The starting design was a 70-residue minibinder set against an aldo/keto reductase from an unclassified Mesorhizobium. Every structure and binding outcome described here was computed rather than measured.

Target sequence: MTAPDKREGIGLWHEVPNREVIYDYTYDEDSLERPGIDRFDILMVHDLDIFTHGSREAFQVKIAQFFDEGGYEAMVRLREHGVAQAIGSGQNDVECSQAVANRGDFDIFLVPGRYTLLEQEALDSFLPFCDARGIGVVIGGPYNSGILATGPIEGAYYNYAKAPPEILDRVRRIQAVCERHGVRLIGAAFHFPLLHPQIIPVIPGGGSVEQMRQNVAISQVSVPDALRSDLRAAGLLHQAAPTSRPN

Starting design: MTREEEREAIKTLFRAMGYDEEDVEEFTDEYFEVKDLAKEEGVSYIIKFPKDPDDKKGGPRVTILFPKNS

Here is the predicted structure of the unmutated complex.
Amino acid sequence: MTAPDKREGIGLWHEVPNREVIYDYTYDEDSLERPGIDRFDILMVHDLDIFTHGSREAFQVKIAQFFDEGGYEAMVRLREHGVAQAIGSGQNDVECSQAVANRGDFDIFLVPGRYTLLEQEALDSFLPFCDARGIGVVIGGPYNSGILATGPIEGAYYNYAKAPPEILDRVRRIQAVCERHGVRLIGAAFHFPLLHPQIIPVIPGGGSVEQMRQNVAISQVSVPDALRSDLRAAGLLHQAAPTSRPN
Amino acid sequence: MTREEEREAIKTLFRAMGYDEEDVEEFTDEYFEVKDLAKEEGVSYIIKFPKDPDDKKGGPRVTILFPKNS
Repeated sequence: MTAPDKREGIGLWHEVPNREVIYDYTYDEDSLERPGIDRFDILMVHDLDIFTHGSREAFQVKIAQFFDEGGYEAMVRLREHGVAQAIGSGQNDVECSQAVANRGDFDIFLVPGRYTLLEQEALDSFLPFCDARGIGVVIGGPYNSGILATGPIEGAYYNYAKAPPEILDRVRRIQAVCERHGVRLIGAAFHFPLLHPQIIPVIPGGGSVEQMRQNVAISQVSVPDALRSDLRAAGLLHQAAPTSRPN
Repeated sequence: MTREEEREAIKTLFRAMGYDEEDVEEFTDEYFEVKDLAKEEGVSYIIKFPKDPDDKKGGPRVTILFPKNS
């Protein structure tokens, strides 16, 4: 299995036995400030968050254990010795990501669906927080549990549940703008987060080889800046959301 | 860093996440299996623990991304 050759730095996708999801880091010279290396290894610890541990109290215990028992120091040591070029953590919500980032010098955070074509509240505090700290962000779920991939069909999933009517309506309005520009909703959804300078461009992992191939193909879709400008003019994007690639 | 030193650092990481020694050994072995495979294949990937997303006892995920040109 191979990624298409025309995107520099995109690694080969591989499904390893007993692993359900494979993420890849999209590498190119514009995405990295480090010297031109052929390999960019990232070590991330996931699920250090409230969702995973069931309560704020349990989360606080786990974060204290991680830092007090040498977990952070081990990650720093692995980075210092070149085993990983960057260290990071994944959380289901940005509050937990900020709590972890206040305890250590991390390079990268992975969050699901917190900055997407449908949801942009991260522009108010989380993304500026990351910018101030030099932290890159990986969006693990740009399709909001599926609704931005399938479109506003009956039974579409949003945030791990069936989408409520107001979400379906908003997605229909977004889709209508996409259609006027000849762009599939899923293509607009994939590319939107990547315009923000704090977002690290990666191809999301899929649950199957076929989903992975679809994500690679979608990464190659061109989305005109005018599409996103029309979304903002229609009140469908946060005023601070980037609508064009930086020069 | 030697492979033995790396192994001890990875084990420290898993212990700090709260795994018992049996799980620490198992997950560290899996870390190296995945790392060795990625190097051999010249690919990038992320290991997700637990092995089943619905099994919270499997513990936190460790993600490694290797670019194709490693």

The binder sat on two neighbouring surfaces. Its second strand paired with a target strand, with R61, T63 and L65 making backbone hydrogen bonds to target H46, M44 and I42, respectively. Its first helix covered a largely hydrophobic patch, where L13 lay among target V45, F66, G71 and M75, flanked by the binder's A9, T12, A16 and M17.

Each new design was made from, and compared with, the best one so far, called the reference. All mutations were in the binder, and target residues are labelled as such.

## Design 1: E30F, P60E, S70V

All the original residues made only glancing contact: E30 in the second helix with target R19, loop residue P60 with target H46 and D47, and terminal S70 with target D38. By the model, this design was far less likely to bind, and it could not be placed with confidence. A glutamate near target D47 may have been repelled, although that mutation was not tested alone.

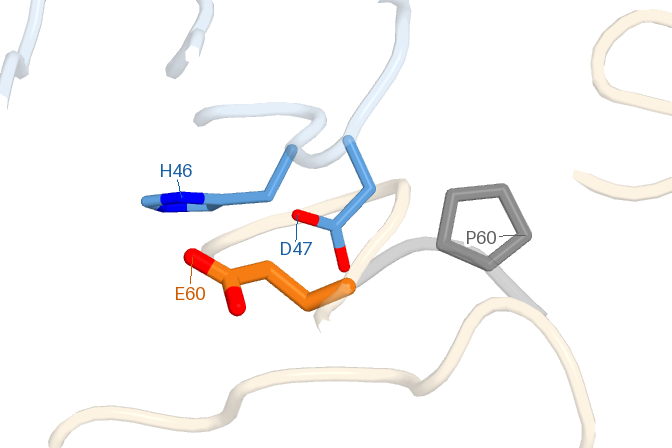
P60E laid onto the earlier pose near target H46 and D47, with the old side chain gray, the new one orange and target residues blue. Each close-up shows one of several predicted models, with close polar atoms joined by dashes; the text goes by what most predictions agree on, which may be fewer bonds.

## Design 2: S44R, Y45F, I46K

Loop residue S44 had hydrogen-bonded to target D24. In the first strand, Y45 had brushed target H14 and I22, and I46 target V21 and I22. Predicted affinity decreased sharply, and no reliable pose emerged. Losing the serine's bond or putting a charge beside nonpolar residues could have been responsible.

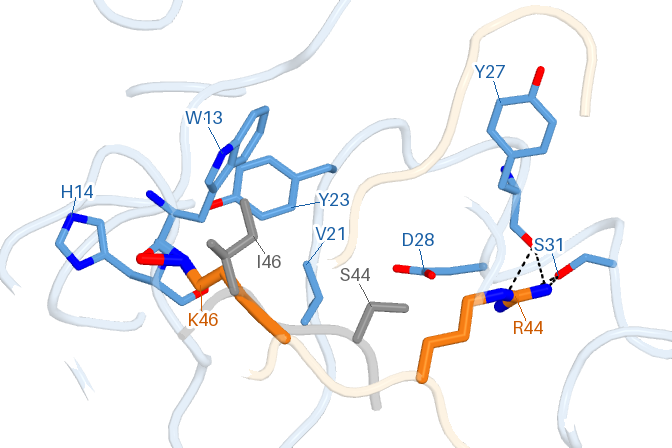
S44R and I46K, with target W13, H14, V21 and Y23.

## Design 3: A9L, I64V, N69K

A9 in the first helix had rested on target L78, I64 in the second strand on target L43, and N69 in the tail on target D38. Predicted affinity increased, and this design became the reference.

L9 reached target A74 and R77 as well as L78, V64 made only light contact, and K69 stayed against target D38. The larger leucine plausibly covered more of the target helix, though the lysine's charge near an aspartate may also have helped.

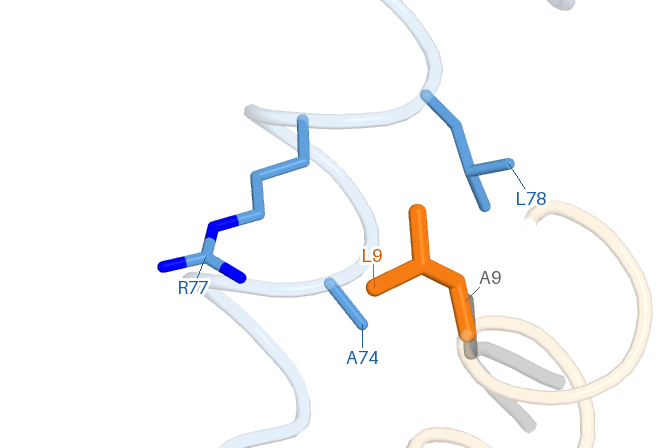
A9L, with target A74, R77 and L78.

## Design 4: L9M, L13A, K48R

L9 had covered target A74, R77 and L78, L13 had filled the patch around target V45 and F66, and K48 in the first strand had grazed target N18. The model rated this design much less likely to bind.

The binder lay in a different pose, with M9 on target W13, A13 scarcely reaching target G36 and I37, and R48 in a salt bridge with target D24. Alanine was probably too small to replace L13 as a hydrophobic anchor.

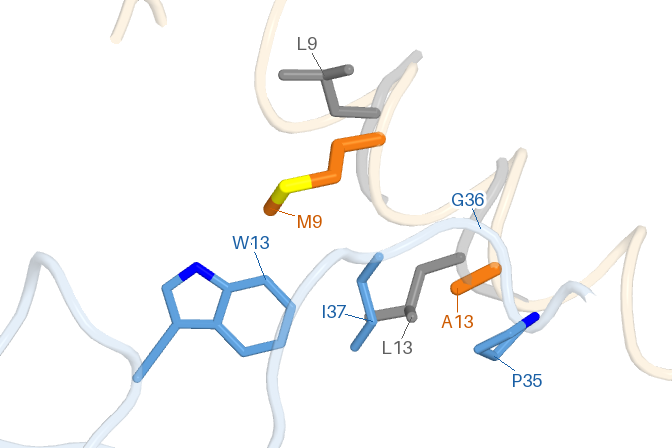
L13A and L9M, with the old binder laid onto the new pose near target W13, G36 and I37.

## Design 5: R61L, P67K

R61 in the second strand had lain against target H46 and bonded to its backbone, while P67, just past the strand, had rested on target F40. This design was more likely to bind, by the model, and both mutations were carried forward.

In a shifted pose, L61 kept the backbone bond. K67 touched target E29 and F40 and made backbone hydrogen bonds with target F40 and D41. Proline lacks an amide hydrogen, so replacing it may have let the strand pairing extend, though R61L could share the credit.

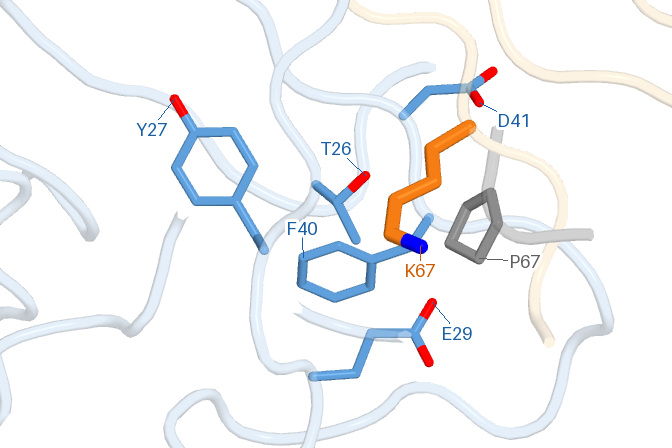
P67K, with the old binder laid onto the new pose near target E29, F40 and D41.

## Design 6: E6A, F27K, K69D

E6 in the first helix had touched target V83, F27 in the second had no lasting target contact, and K69 had hydrogen-bonded to the backbone of target I37 and D38. A large decrease in predicted affinity followed.

A6 still met target V83, but the pose shifted and D69 only skimmed target R39. The aspartate may have been repelled by target D38, and replacing F27 with a charged residue may have disturbed the binder's own fold.

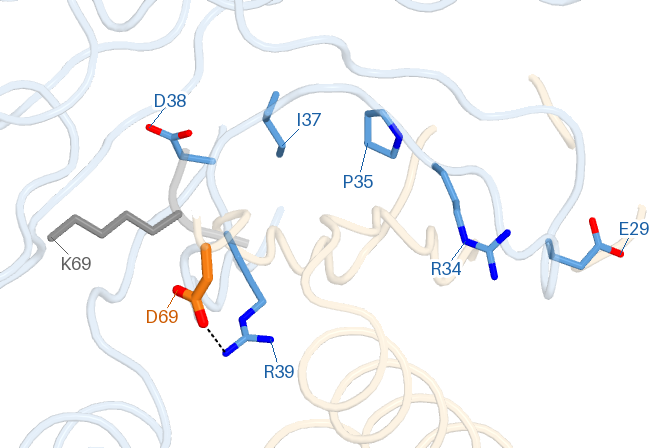
K69D, with target I37, D38 and R39.

## Design 7: P60Q, F66H, K68Y

P60 had leaned on target H46, while F66 and K68, at the far end of the second strand, had lightly touched target D41 and D38, respectively. Predicted affinity decreased.

Q60 hydrogen-bonded to target H46 and D47, H66 paired with the backbone of target F40, and Y68 lay on target I37 and R39. However, the binder shifted, and L61 and T63 lost their backbone bonds. Gains at the strand's ends apparently did not repay the loss of that pairing.

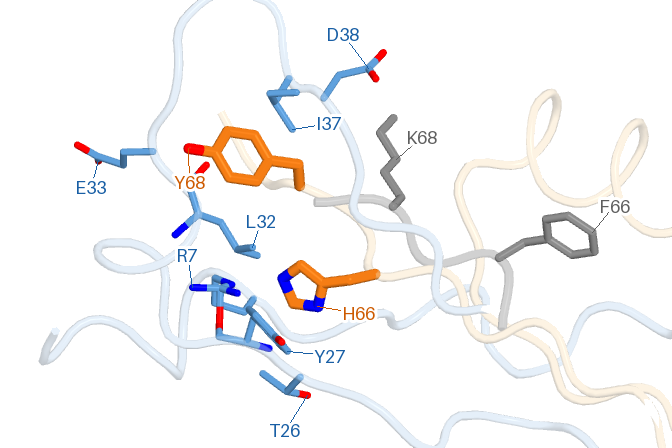
F66H and K68Y, with the old binder laid onto the new pose near target Y27, I37 and D38.

## Design 8: E30R, E41D, Y45H

In the second helix, E30 had grazed target N18 and E41 had no persistent partner on the target. Y45 had rested on target V16. Predicted affinity increased, making this the new reference.

The mutated residues' contacts did not explain the gain: R30 sat near the like charge of target R19, H45 only brushed that arginine, and D41 stayed clear of the target. The benefit may have been indirect, since the pose shifted and K48 formed a salt bridge with target D24.

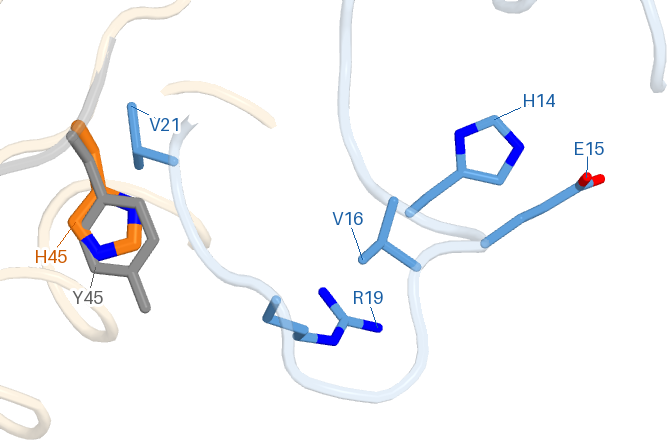
Y45H, with target H14, V16 and R19.

## Design 9: K48F, D55Y

K48 had supplied that salt bridge to target D24, whereas loop residue D55 had no regular target contact. By the model, binding became far less likely.

F48 found no partner, Y55 just reached target D47 and T52, and in the shifted pose L13 lost target L43. Phenylalanine cannot pair with a carboxylate, which may account for part of the decrease.

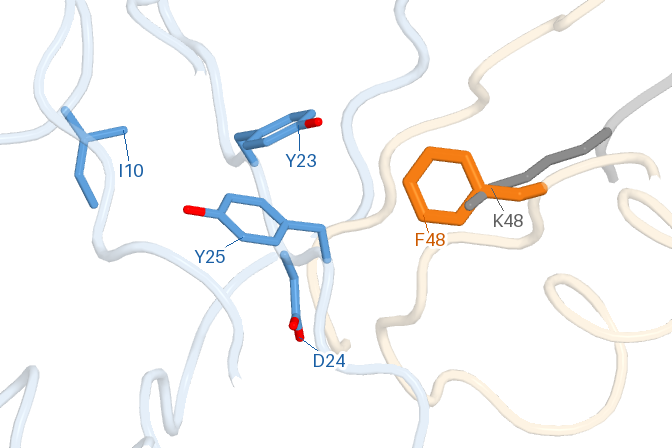
K48F, with target Y23, D24 and Y25.

## Design 10: H45F, K48L, F66L

H45 and F66 had made slight contact with target R19 and D41, respectively, and K48 had paired with target D24. Predicted affinity decreased steeply.

The binder docked differently, with F45 on target I42 and M44, and L48 against target L43 and backbone-bonded to target M44 and H46. A more hydrophobic first strand seemed to compete for the site that the second strand had occupied.

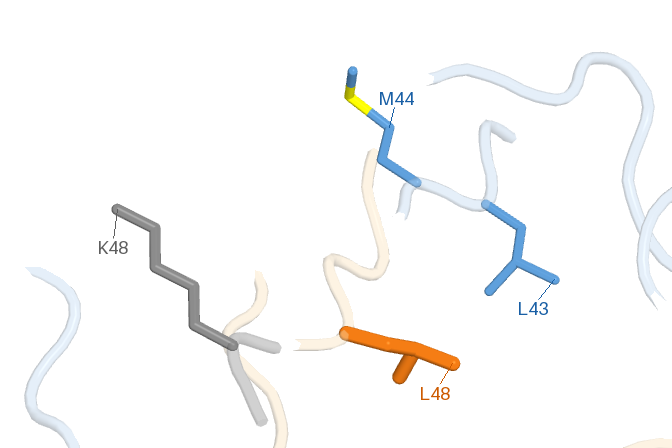
K48L, with the old binder laid onto the new pose near target L43 and M44.

## Design 11: R30G, K48E, K67D

R30 had been near target R19, K48 had bridged to target D24, and K67 had lain on target F40 with a backbone hydrogen bond to target D41. The resulting design was much less likely to bind, according to the model.

G30 lost touch with the target, E48 and D67 made only faint contacts, and the backbone bonds of L61 and T63 disappeared. Both charge reversals put acids where lysines had been near target aspartates, so repulsion was a likely cause. Glycine may also have loosened the second helix.

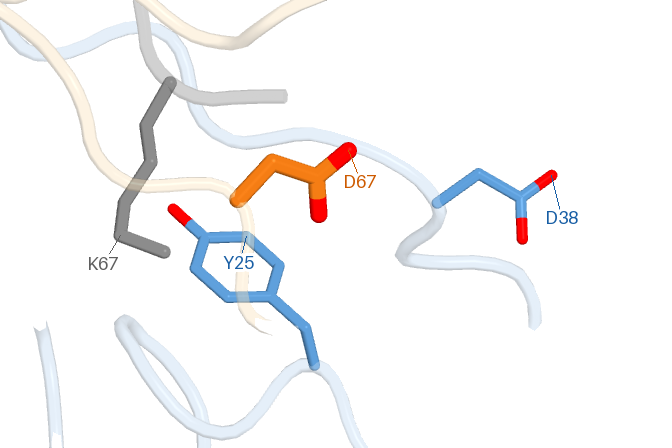
K67D, with the old binder laid onto the new pose near target Y25 and D38.

## Design 12: I46M, G59N, P60R

I46 had skimmed target I22, loop residue G59 had no settled contact, and P60 had rested on target H46. There was a large decrease in predicted affinity.

M46 reached target Y25 and N59 grazed target D47, but R60 lay near the positive charge of target K62. The shifted binder also lost the bonds from K48 to target D24 and from K67 to target D41. Repulsion, or a loop reshaped without its glycine and proline, could explain the result.

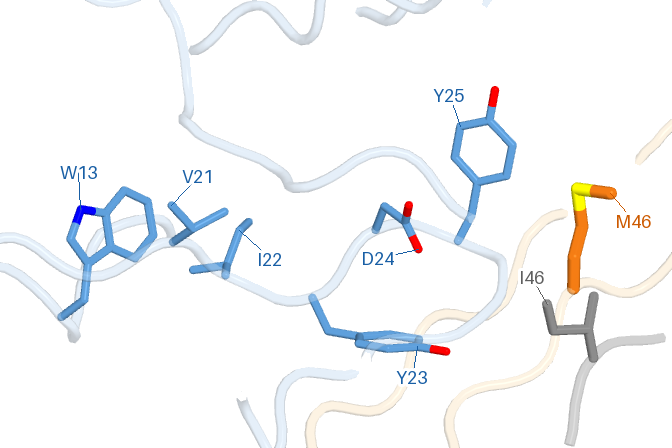
I46M, with target I22, D24 and Y25.

## Design 13: M17I, D41Q, P50S

M17 in the first helix had pressed against target V45 and F66, while the binder's D41 and first-strand P50 had no consistent target contacts. The model made this design far less likely to bind.

The pose was different, with S50 on target H46 and D47, yet I17 retained the methionine's partners and Q41 remained free. The contacts offered no clear explanation.

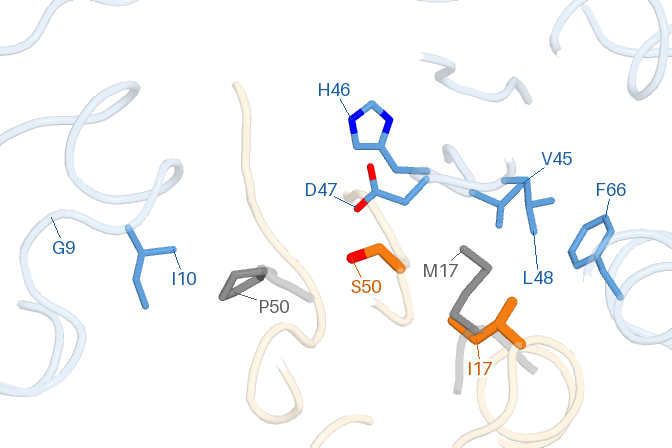
M17I and P50S, with target V45, H46, D47 and F66.

## Design 14: V64I, F66K, K69V

V64 had lightly touched target I42 and L43, the binder's F66 had grazed target D41, and K69 no longer had a steady partner. Predicted affinity decreased greatly.

I64 made backbone bonds with target D41 and I42, K66 also engaged target D41, and V69 stayed free. L61 and T63 lost their backbone pairing, suggesting that the strand had slipped out of register. Isoleucine at 64 had allowed that pairing in the starting design, so it was unlikely to be the sole cause.

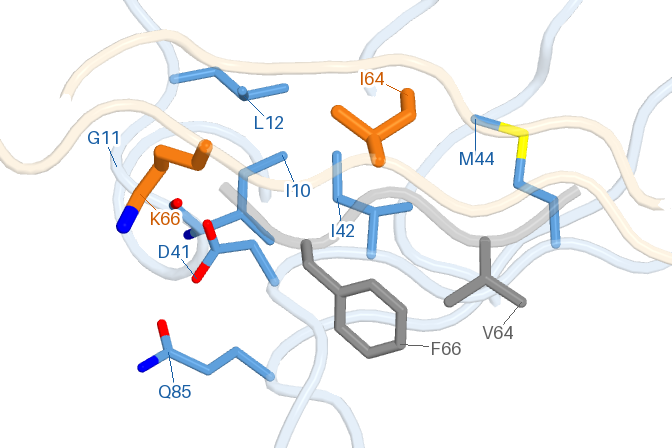
F66K and V64I, with the old binder laid onto the new pose near target D41, I42 and M44.

## Design 15: A16N, I47M, P60T

A16 in the first helix had sat against target E69, I47 in the first strand had no stable contact, and P60 had touched target H46. Binding was much less likely, by the model.

N16 hydrogen-bonded to the backbone of target Q65 and pressed on target F66 and G71. T60 bonded to target H46 and D47, and M47 remained unengaged. Meanwhile L13 gained target A74 but lost target L43, V45 and F66, so the larger, polar N16 may have displaced the anchor.

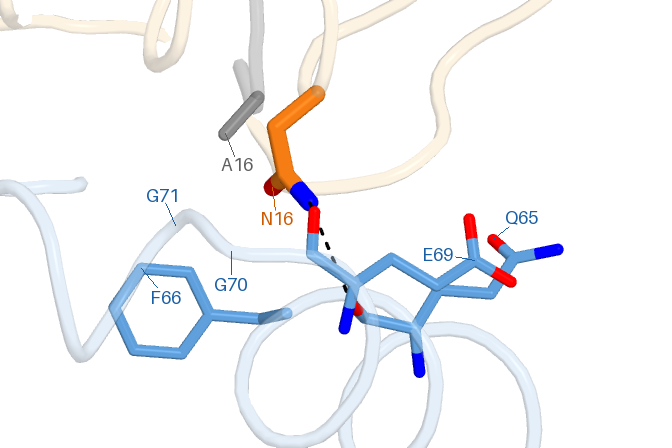
A16N, with target Q65, F66, E69 and G71.

## Design 16: M17K, I46V, L65F

M17 had lain on target V45 and F66, I46 had brushed target I22, and L65 had met target I42 through both packing and a backbone bond. Predicted affinity was essentially unchanged, and the reference was kept.

K17 preserved the methionine's contacts, presumably through its long aliphatic stem, and hydrogen-bonded to the backbone of target H46. V46 touched target W13 and I22, while F65 kept its backbone bond and added target M44. These gains may have offset the loss of the K48 salt bridge.

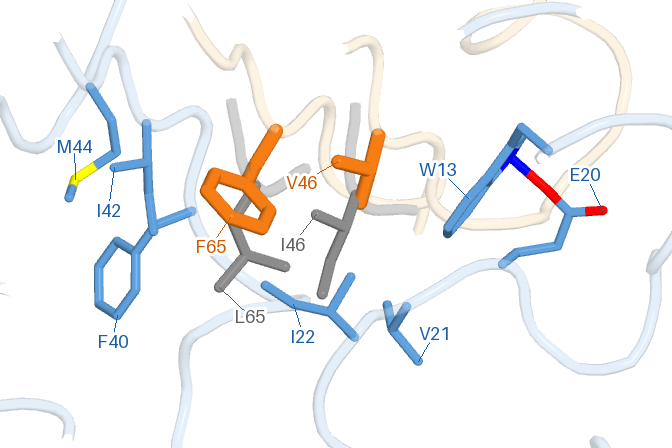
L65F and I46V, with target W13, I22, I42 and M44.

## Design 17: L13Q, L65V

L13 had nestled among target L43, V45, F66, G71 and M75, and L65 had paired with target I42. Predicted affinity decreased sharply, leaving no trustworthy pose. Burying a polar amide in that hydrophobic patch was probably costly, in keeping with the design containing L13A, though L65V may have contributed.

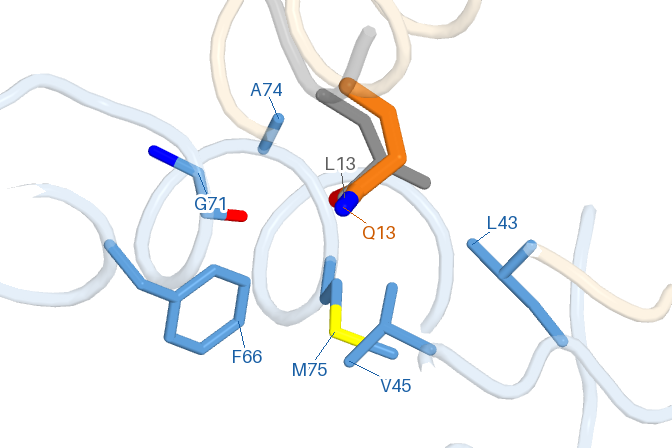
L13Q, with target L43, V45, F66 and M75.

## The final design and what the predictions favored

Design 8 was the best overall, with a predicted affinity far above that of the start and a confidently modelled interface. It carried A9L, I64V and N69K from design 3, R61L and P67K from design 5, and its own E30R, E41D and Y45H.

Final design: MTREEERELIKTLFRAMGYDEEDVEEFTDRYFEVKDLAKEDGVSHIIKFPKDPDDKKGGPLVTVLFKKKS

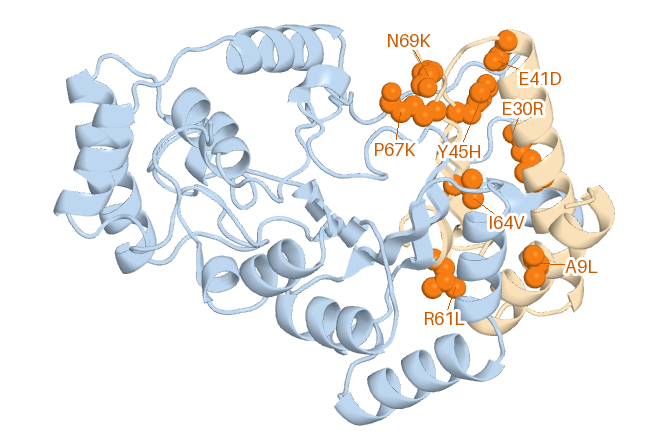
The final complex, with the target pale blue, the binder pale orange and side chains that differ from the start as orange spheres.

Because mutations always came in groups, preferences at single positions remained inferences. The predictions favored a nonpolar face on the binder's first helix: leucine at 13 in the patch around target V45, F66 and M75, leucine at 9 along target A74, R77 and L78, a small residue at 16, and a long, unbranched one at 17.

They also favored a second strand held in register, with binder positions 61, 63 and 65 bonded to target H46, M44 and I42. These backbone bonds allowed some freedom in side chains, such as leucine or phenylalanine at 65. Proline was preferred at 60, and lysine at 67 against target F40. Lysine at 48 suited target D24, although its salt bridge was not indispensable.

The predictions disfavored a small or polar residue at 13, acids near the target's aspartates, and a more hydrophobic first strand. Added contacts generally failed to raise predicted affinity when they came at the expense of the L13 anchor or the strand pairing.